Researcher: How does a binder grip a helical surface where greasy side chains lie among polar and charged ones? The target is an Hpt domain-containing protein from Methylophaga sp., and the binder is a nanobody.

The target sequence is: MEKIMDNKMLFDKAQLLGRVDNDTVLVEQLMSLYIKQLSQMIESLKEALVLEDKRQVLSLAHKIKGSSVTICCQLISQKAAEIENHLINDNFNVAFIKDFISQIEHDARQFSSLLKDN

The starting nanobody is: QVQLQESGGGLVQAGGSLRVSCAASGRISPFYAMAWFRQAPGKEREFLAAMSSDGSTTYGDSVRGRFTISRDYAKNSVDLQLDGLRPEDTAVYYCAAILVLGGDIDEDNVAYWGQGTQVTVSS

Predicted complex (target, then binder):
């Protein structure tokens, strides 16, 4: 039985609206852009992990964290920060990183469903 | 939500200079980078330069330091200074607002286009 995820942790739309003076058109544009960029960064992150390119893994995790903070996606931002902190502490556990990439992928799919609903 | 209006185009001789300006109606969110493109007859639209809300700039390869993007706070405009103009610079010059979310400027994310201003460079 899957746990019900807190949608506010996934995406705090009210917080983002406050940051853009309630411009709903801009919010929808930012959501669409975020999904496009996140998909591309996840695929690049997987490729970097296969190549064991530590600098690129760190760079992509940092970018995912930053864009997720900006769009008010705390759940994805926290998971990207786990990958980033792992590497900053001179670790490179492939299984650990892979698990967090999979969690981010799951959250990205859930976020995409929010775009379809508004 | 944003309308963009270019001005400053015209006819100029080769080797000359021209400044094109982009004024926006409405509020420009910091999530937009302001950019300049051009399109010559029969060619694809080409990226020239962009300025992010933090003032950082990006330039297309084709302009090779001849064009300079800047902000005019008195006019609330984003300008492109065109120096060392050549006949092949003849085009319609377009202002654009590009949506940016914490990353690099991506030319495919233009949210708003201006109407364009004609620049014609005679030999």
């Amino acid at each position: 039985m899957e746990k019900i995820m807190d949608n506010k942790m996934l995406f705090d739309k009210a917080q983002l609206l406050g940051r853009v003076d309630n411009d709903t058109v801009l919010v929808e544009q930012l959501m669409s852009l975020y999904i496009k960029q996140l998909s591309q960064m996840i695929e690049s992150l997987k490729e970097a992990l296969v190549l064991e390119d530590k600098r690129q893994v760190l760079s992509l995790a940092h970018k995912i964290k930053g864009s997720s903070v900006t769009i008010c996606c705390q759940l994805i931002s926290q998971k990207a920060a786990e990958i980033e902190n792992h590497l900053i502490n001179d670790n490179f556990n492939v299984a650990f990183i892979k698990d967090f990439i999979s969690q981010i992928e799951h959250d990205a799919r859930q976020f995409s469903s929010l775009l379809k609903d508004n | 939500q944003v309308q963009l209006q270019e001005s400053g185009g015209g006819l100029v001789q080769a080797g000359g200079s021209l400044r094109v300006s982009c004024a926006a109606s409405g509020r420009i969110s910091p999530f937009y980078a302001m950019a300049w493109f051009r399109q010559a007859p029969g060619k694809e639209r080409e990226f020239l330069a962009a300025m992010s809300s933090d003032g950082s700039t990006t330039y297309g390869d084709s302009v090779r330091g001849r064009f300079t993007i800047s902000r005019d706070y008195a006019k609330n405009s984003v300008d492109l200074q065109l120096d060392g103009l050549r006949p092949e610079d003849t085009a319609v010059y377009y202002c654009a607002a590009i949506l940016v979310l914490g990353g690099d400027i991506d030319e495919d994310n233009v949210a708003y286009w201006g109407q364009g201003t004609q620049v014609t460079v005679s030999s």

Modeller: It has to cover the hydrocarbon without stranding polar groups away from water. All structures and binding outcomes here are predictions, with no experiment behind them. Numbering is sequential along each chain, not by an antibody scheme.

At the start, the binder's CDR1 rests F31 on the target's V20, L30 and T70, while binder Y32 hydrogen-bonds to Q29 and binder R27 forms a salt bridge with D21. From CDR3, L99 lies against the target's Q29, L30 and L33, and L101 against L33, Y34, T70 and I71.

Researcher: Every replacement is in the binder, and each trial is compared with the incumbent, the best design so far. What does S29→P + L99→F do?

Modeller: Predicted affinity decreases sharply. S29 only grazes the target's L26, whereas L99 is well packed, and the variant has no reliable binding arrangement. Phenylalanine may be too bulky, or proline may distort CDR1.

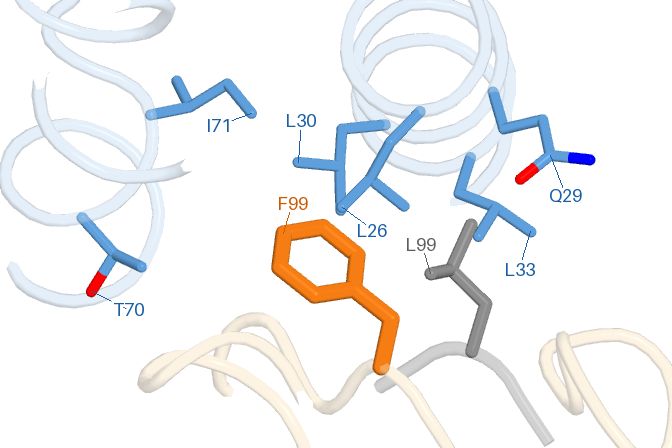
L99→F near target Q29, L30 and L33, with the old side chain gray, the new one orange and target residues blue. The close-ups each come from a single predicted structure, whose polar contacts are dashed; the text goes by what most predictions agree on, which may be fewer bonds.

Researcher: And F31→I + D108→Y, one in each loop?

Modeller: The pair is predicted to be strongly deleterious, and no convincing complex emerges. D108 has no lasting target contact, so losing the F31 ring over the target's V20, L30 and T70 is the likelier cause, though it isn't isolated.

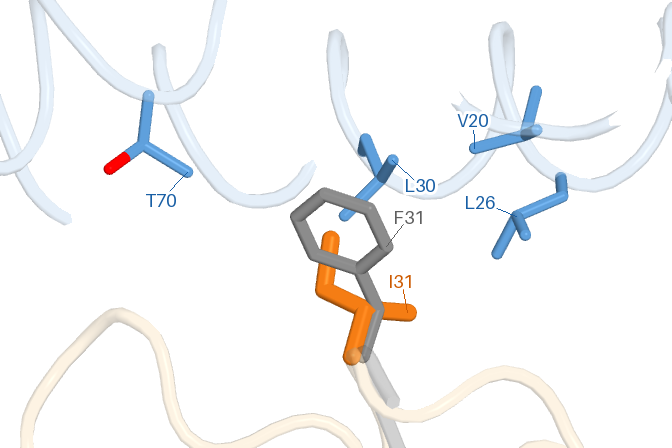
F31→I laid onto the earlier pose, beside target V20, L26, L30 and T70.

Researcher: What about F31→W + N109→W, the latter in CDR3?

Modeller: The modelled interaction gets weaker. W31 keeps the target's V20 but trades L30 and T70 for R19 and L26. Where N109 merely brushes L33, K36 and Q37, W109 covers L33, Y34, S67 and I71. The binder also loses its R27 salt bridge and L99's contact with L33, so the large rings seem to displace useful interactions.

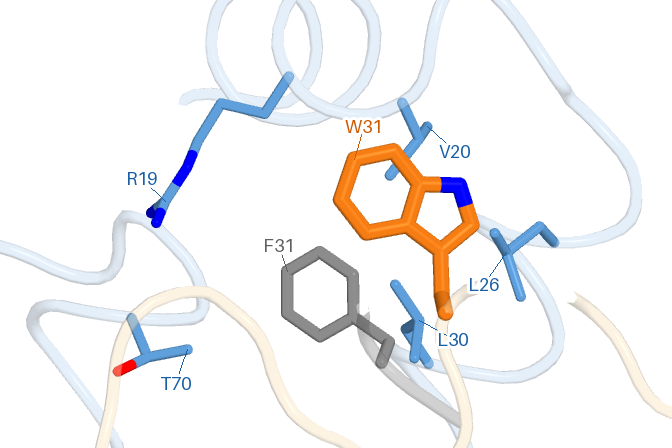
F31→W among target R19, V20, L26, L30 and T70.

Researcher: How does L101→M fare alone?

Modeller: Predicted affinity increases, making this the incumbent. Methionine keeps leucine's contacts with the target's L33, Y34, T70 and I71 and adds L30. Its longer, flexible chain plausibly reaches further across the hydrophobic patch.

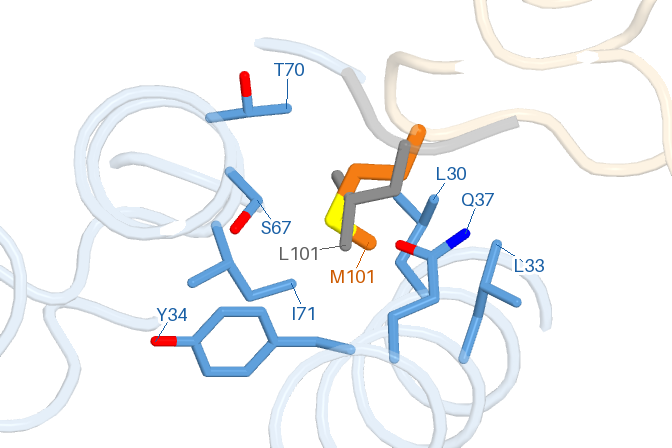
L101→M with target L30, L33, Y34, T70 and I71.

Researcher: With M101 in place, what comes of L99→V + N109→D?

Modeller: The modelled interaction gets stronger, and both are carried forward. The smaller V99 still meets the target's Q29, L30 and L33. D109 turns a glancing contact into a salt bridge with target K36, and binder D106 forms another. Binder Q1 gains contact with V25, while M101 loses L33. Two carboxylates around a lysine are an attractive explanation, but valine may contribute too.

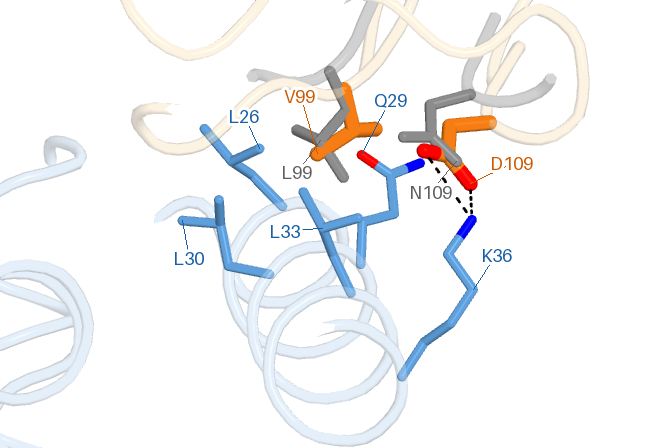
L99→V + N109→D with target Q29, L30, L33 and K36.

Researcher: Next comes Y32→W + V99→I.

Modeller: Predicted affinity decreases steeply, leaving no dependable pose. In the incumbent, Y32 leans on the target's L26 and hydrogen-bonds to Q29, which V99 also touches. Enlarging both may crowd that spot, and tryptophan lacks tyrosine's hydroxyl.

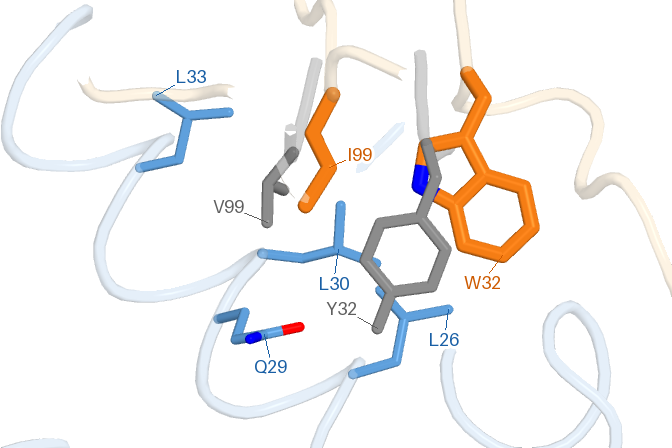
Y32→W + V99→I beside target L26, Q29, L30 and L33.

Researcher: What happens with I98→T, near the start of CDR3?

Modeller: It is predicted to be highly deleterious, with the binder's placement left uncertain. I98 has no persistent contact with the target, so contacts don't explain this. Its hydrophobic side chain may support the loop from within.

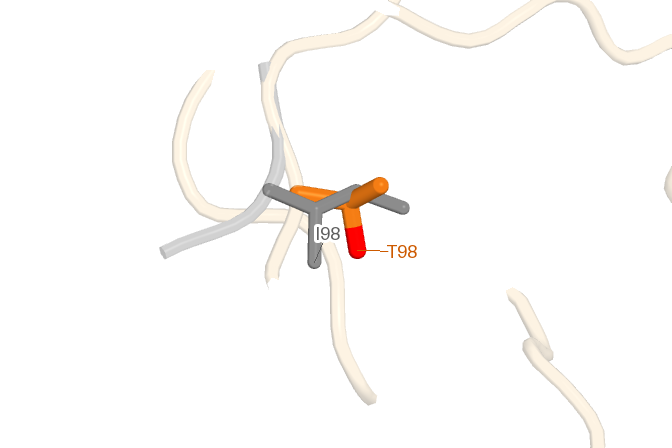
I98→T laid onto the earlier pose, with no target residue close enough to be drawn.

Researcher: And V100→P + M101→L, side by side in CDR3?

Modeller: The modelled interaction gets much weaker, with no trustworthy complex. The incumbent's V100 only skims the target's L30 and L33, while M101 sits on Y34, T70 and I71. Leucine already fits at 101 in the starting design, so I suspect proline, which restricts the backbone between two packing residues.

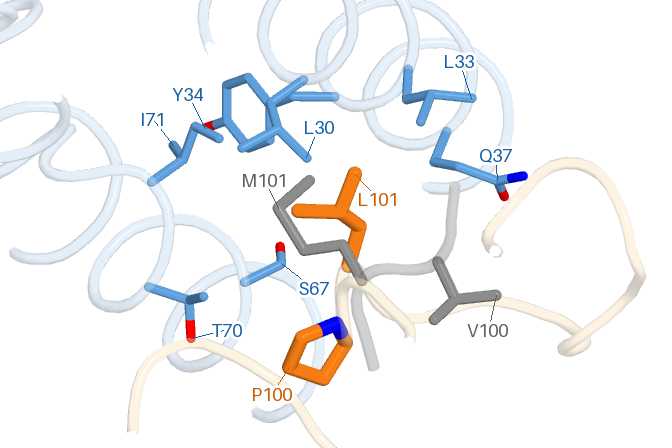
V100→P + M101→L near target L30, L33, Y34, T70 and I71.

Researcher: What does V99→Y do by itself?

Modeller: Predicted affinity decreases greatly. Valine's fit against the target's Q29, L30 and L33 gives way to no well-defined pose. This single replacement suggests there is too little room for an aromatic ring, consistent with the earlier phenylalanine variant.

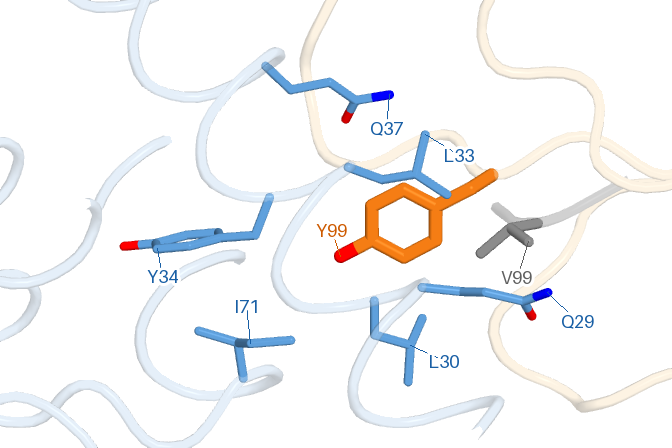
V99→Y with target Q29, L30, L33 and Y34.

Researcher: How about S29→R in CDR1 + Y112→E in CDR3?

Modeller: That combination is predicted to be severely deleterious, and the binder finds no clear position. S29 has just a slight contact with the target's L26, but Y112 hydrogen-bonds to Q29. Losing that tyrosine could matter, as could either new charge.

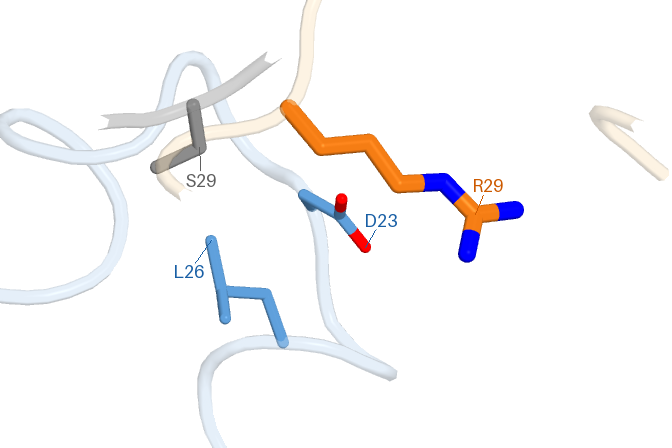
S29→R laid onto the earlier pose, near target D23 and L26.

Researcher: Then P30→R in CDR1 + M101→L?

Modeller: This is predicted to be beneficial and becomes the incumbent. L101 keeps methionine's contacts with the target's Y34, T70 and I71, recovers L33, and makes a backbone hydrogen bond to Q37. Neither proline nor arginine at binder position 30 contacts the target consistently, so any effect there is probably indirect. Since methionine does better than leucine in the starting background, the preference at 101 may depend on the rest of the binder.

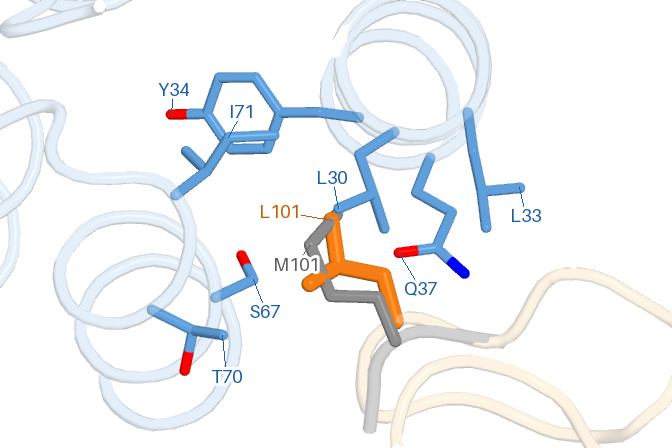
M101→L with target L33, Y34, Q37, T70 and I71.

Researcher: From that design, what about Y32→I + L101→T?

Modeller: The modelled interaction gets far weaker, and no credible arrangement remains. Isoleucine's side chain cannot replace Y32's hydrogen bond to target Q29, and threonine is short and polar for the patch around L33, Y34 and I71. Either could be responsible.

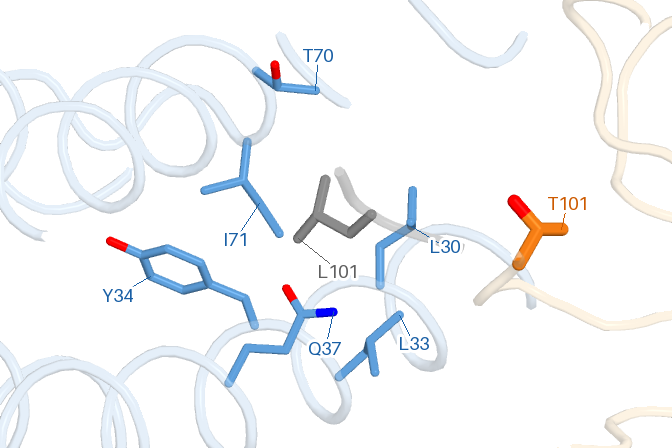
L101→T laid onto the earlier pose, beside target L33, Y34, T70 and I71.

Researcher: And F31→I + V99→A?

Modeller: Predicted affinity decreases heavily, again without a settled pose. F31 spans the target's V20, L26, L30 and T70, and V99 shares L30. Shrinking both probably leaves that surface poorly covered. Both isoleucine variants at 31 fare badly, but each carries a second replacement.

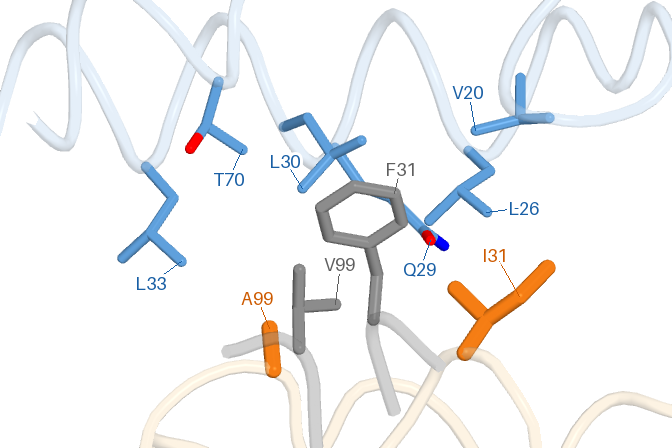
F31→I + V99→A laid onto the earlier pose, with target V20, L26, Q29, L30, L33 and T70.

Researcher: What of D106→W + D109→W in CDR3?

Modeller: They are predicted to be very deleterious together. Both salt bridges to target K36 disappear and the binder shifts. W106 lands on G66 and S67, and W109 on L30, L33, Y34, Q37, S67 and I71. Binder F31 gains R19 but loses L30 and T70, and V99 leaves Q29. As with the earlier W109 variant, new hydrophobic contact apparently fails to repay what is lost.

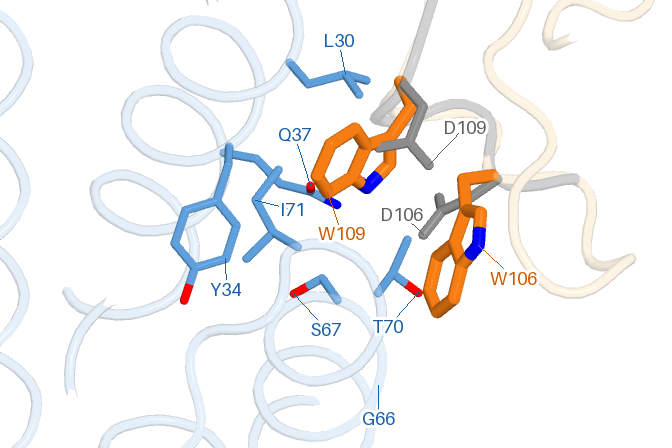
D106→W + D109→W, with the old binder laid onto the new pose, near target L30, Y34, Q37, G66, S67 and I71.

Researcher: How does V99→R turn out?

Modeller: The modelled interaction gets considerably weaker. Arginine touches the target's L26 and hydrogen-bonds to Q29, giving up valine's contacts with L30 and L33. The binder moves: F31 and Y32 leave L26, Y32 loses its bond to Q29, and R30 approaches the like charge of target R19. Binder G103 gains a backbone hydrogen bond to Q37, but a long, charged side chain seems ill-suited to position 99.

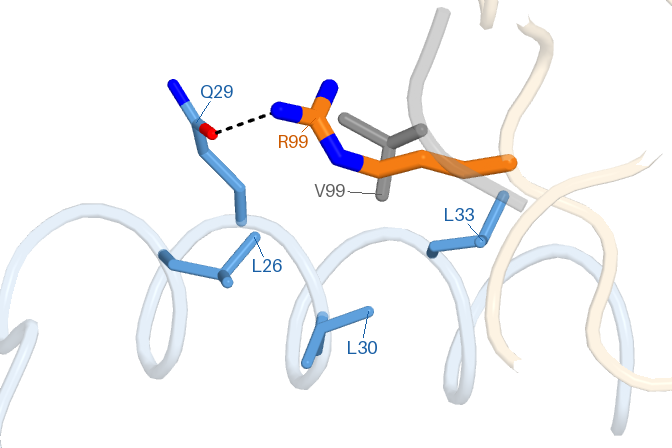
V99→R with target L26, Q29, L30 and L33.

Researcher: And Y32→G + D106→Y?

Modeller: Predicted affinity decreases drastically, with no reliable complex. Glycine removes the side chain that meets the target's L26 and Q29, and tyrosine removes one charge partner for K36. Their separate costs are unknown.

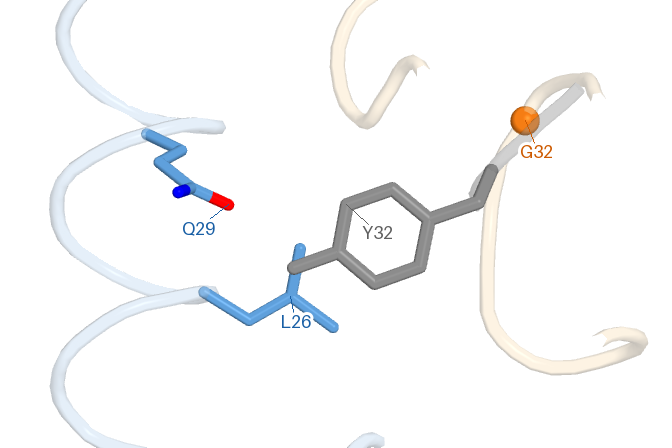
Y32→G laid onto the earlier pose, beside target L26 and Q29.

Researcher: Which design is best overall, and what does this target want?

Modeller: The best carries P30→R + L99→V + N109→D, with leucine restored at 101. Its interface is confidently modelled, and its predicted affinity is far above that of the start.

Its sequence is: QVQLQESGGGLVQAGGSLRVSCAASGRISRFYAMAWFRQAPGKEREFLAAMSSDGSTTYGDSVRGRFTISRDYAKNSVDLQLDGLRPEDTAVYYCAAIVVLGGDIDEDDVAYWGQGTQVTVSS

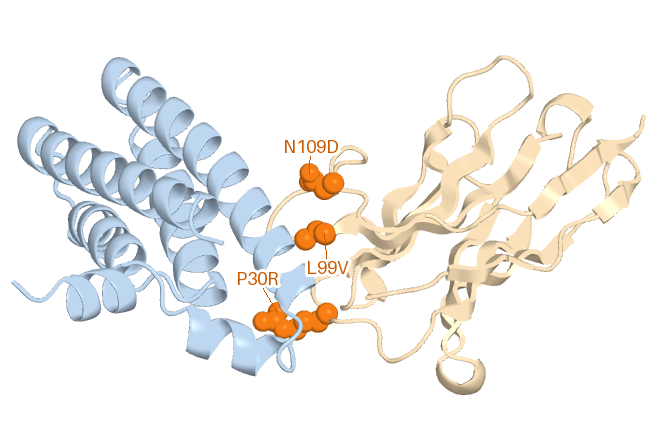
The final complex, with the target pale blue, the binder pale orange and side chains differing from the start as orange spheres.

Modeller: The predictions favor a fitted hydrophobic centre. Binder F31 covers the target's V20, L26, L30 and T70. Position 99 suits a compact aliphatic residue such as valine against Q29, L30 and L33, and position 101 takes leucine or methionine over Y34, T70 and I71. Around these, they favor binder Y32 and Y112 as hydrogen-bond partners for Q29, and acidic residues at 106 and 109 facing K36, although these preferences come from paired replacements.

The clearest things to avoid are tyrosine or arginine at 99 and threonine in place of I98, each predicted to be very costly alone. Paired trials also argue against proline at 100 and tryptophan at 31, 106 or 109, where extra bulk appears to disturb the existing fit.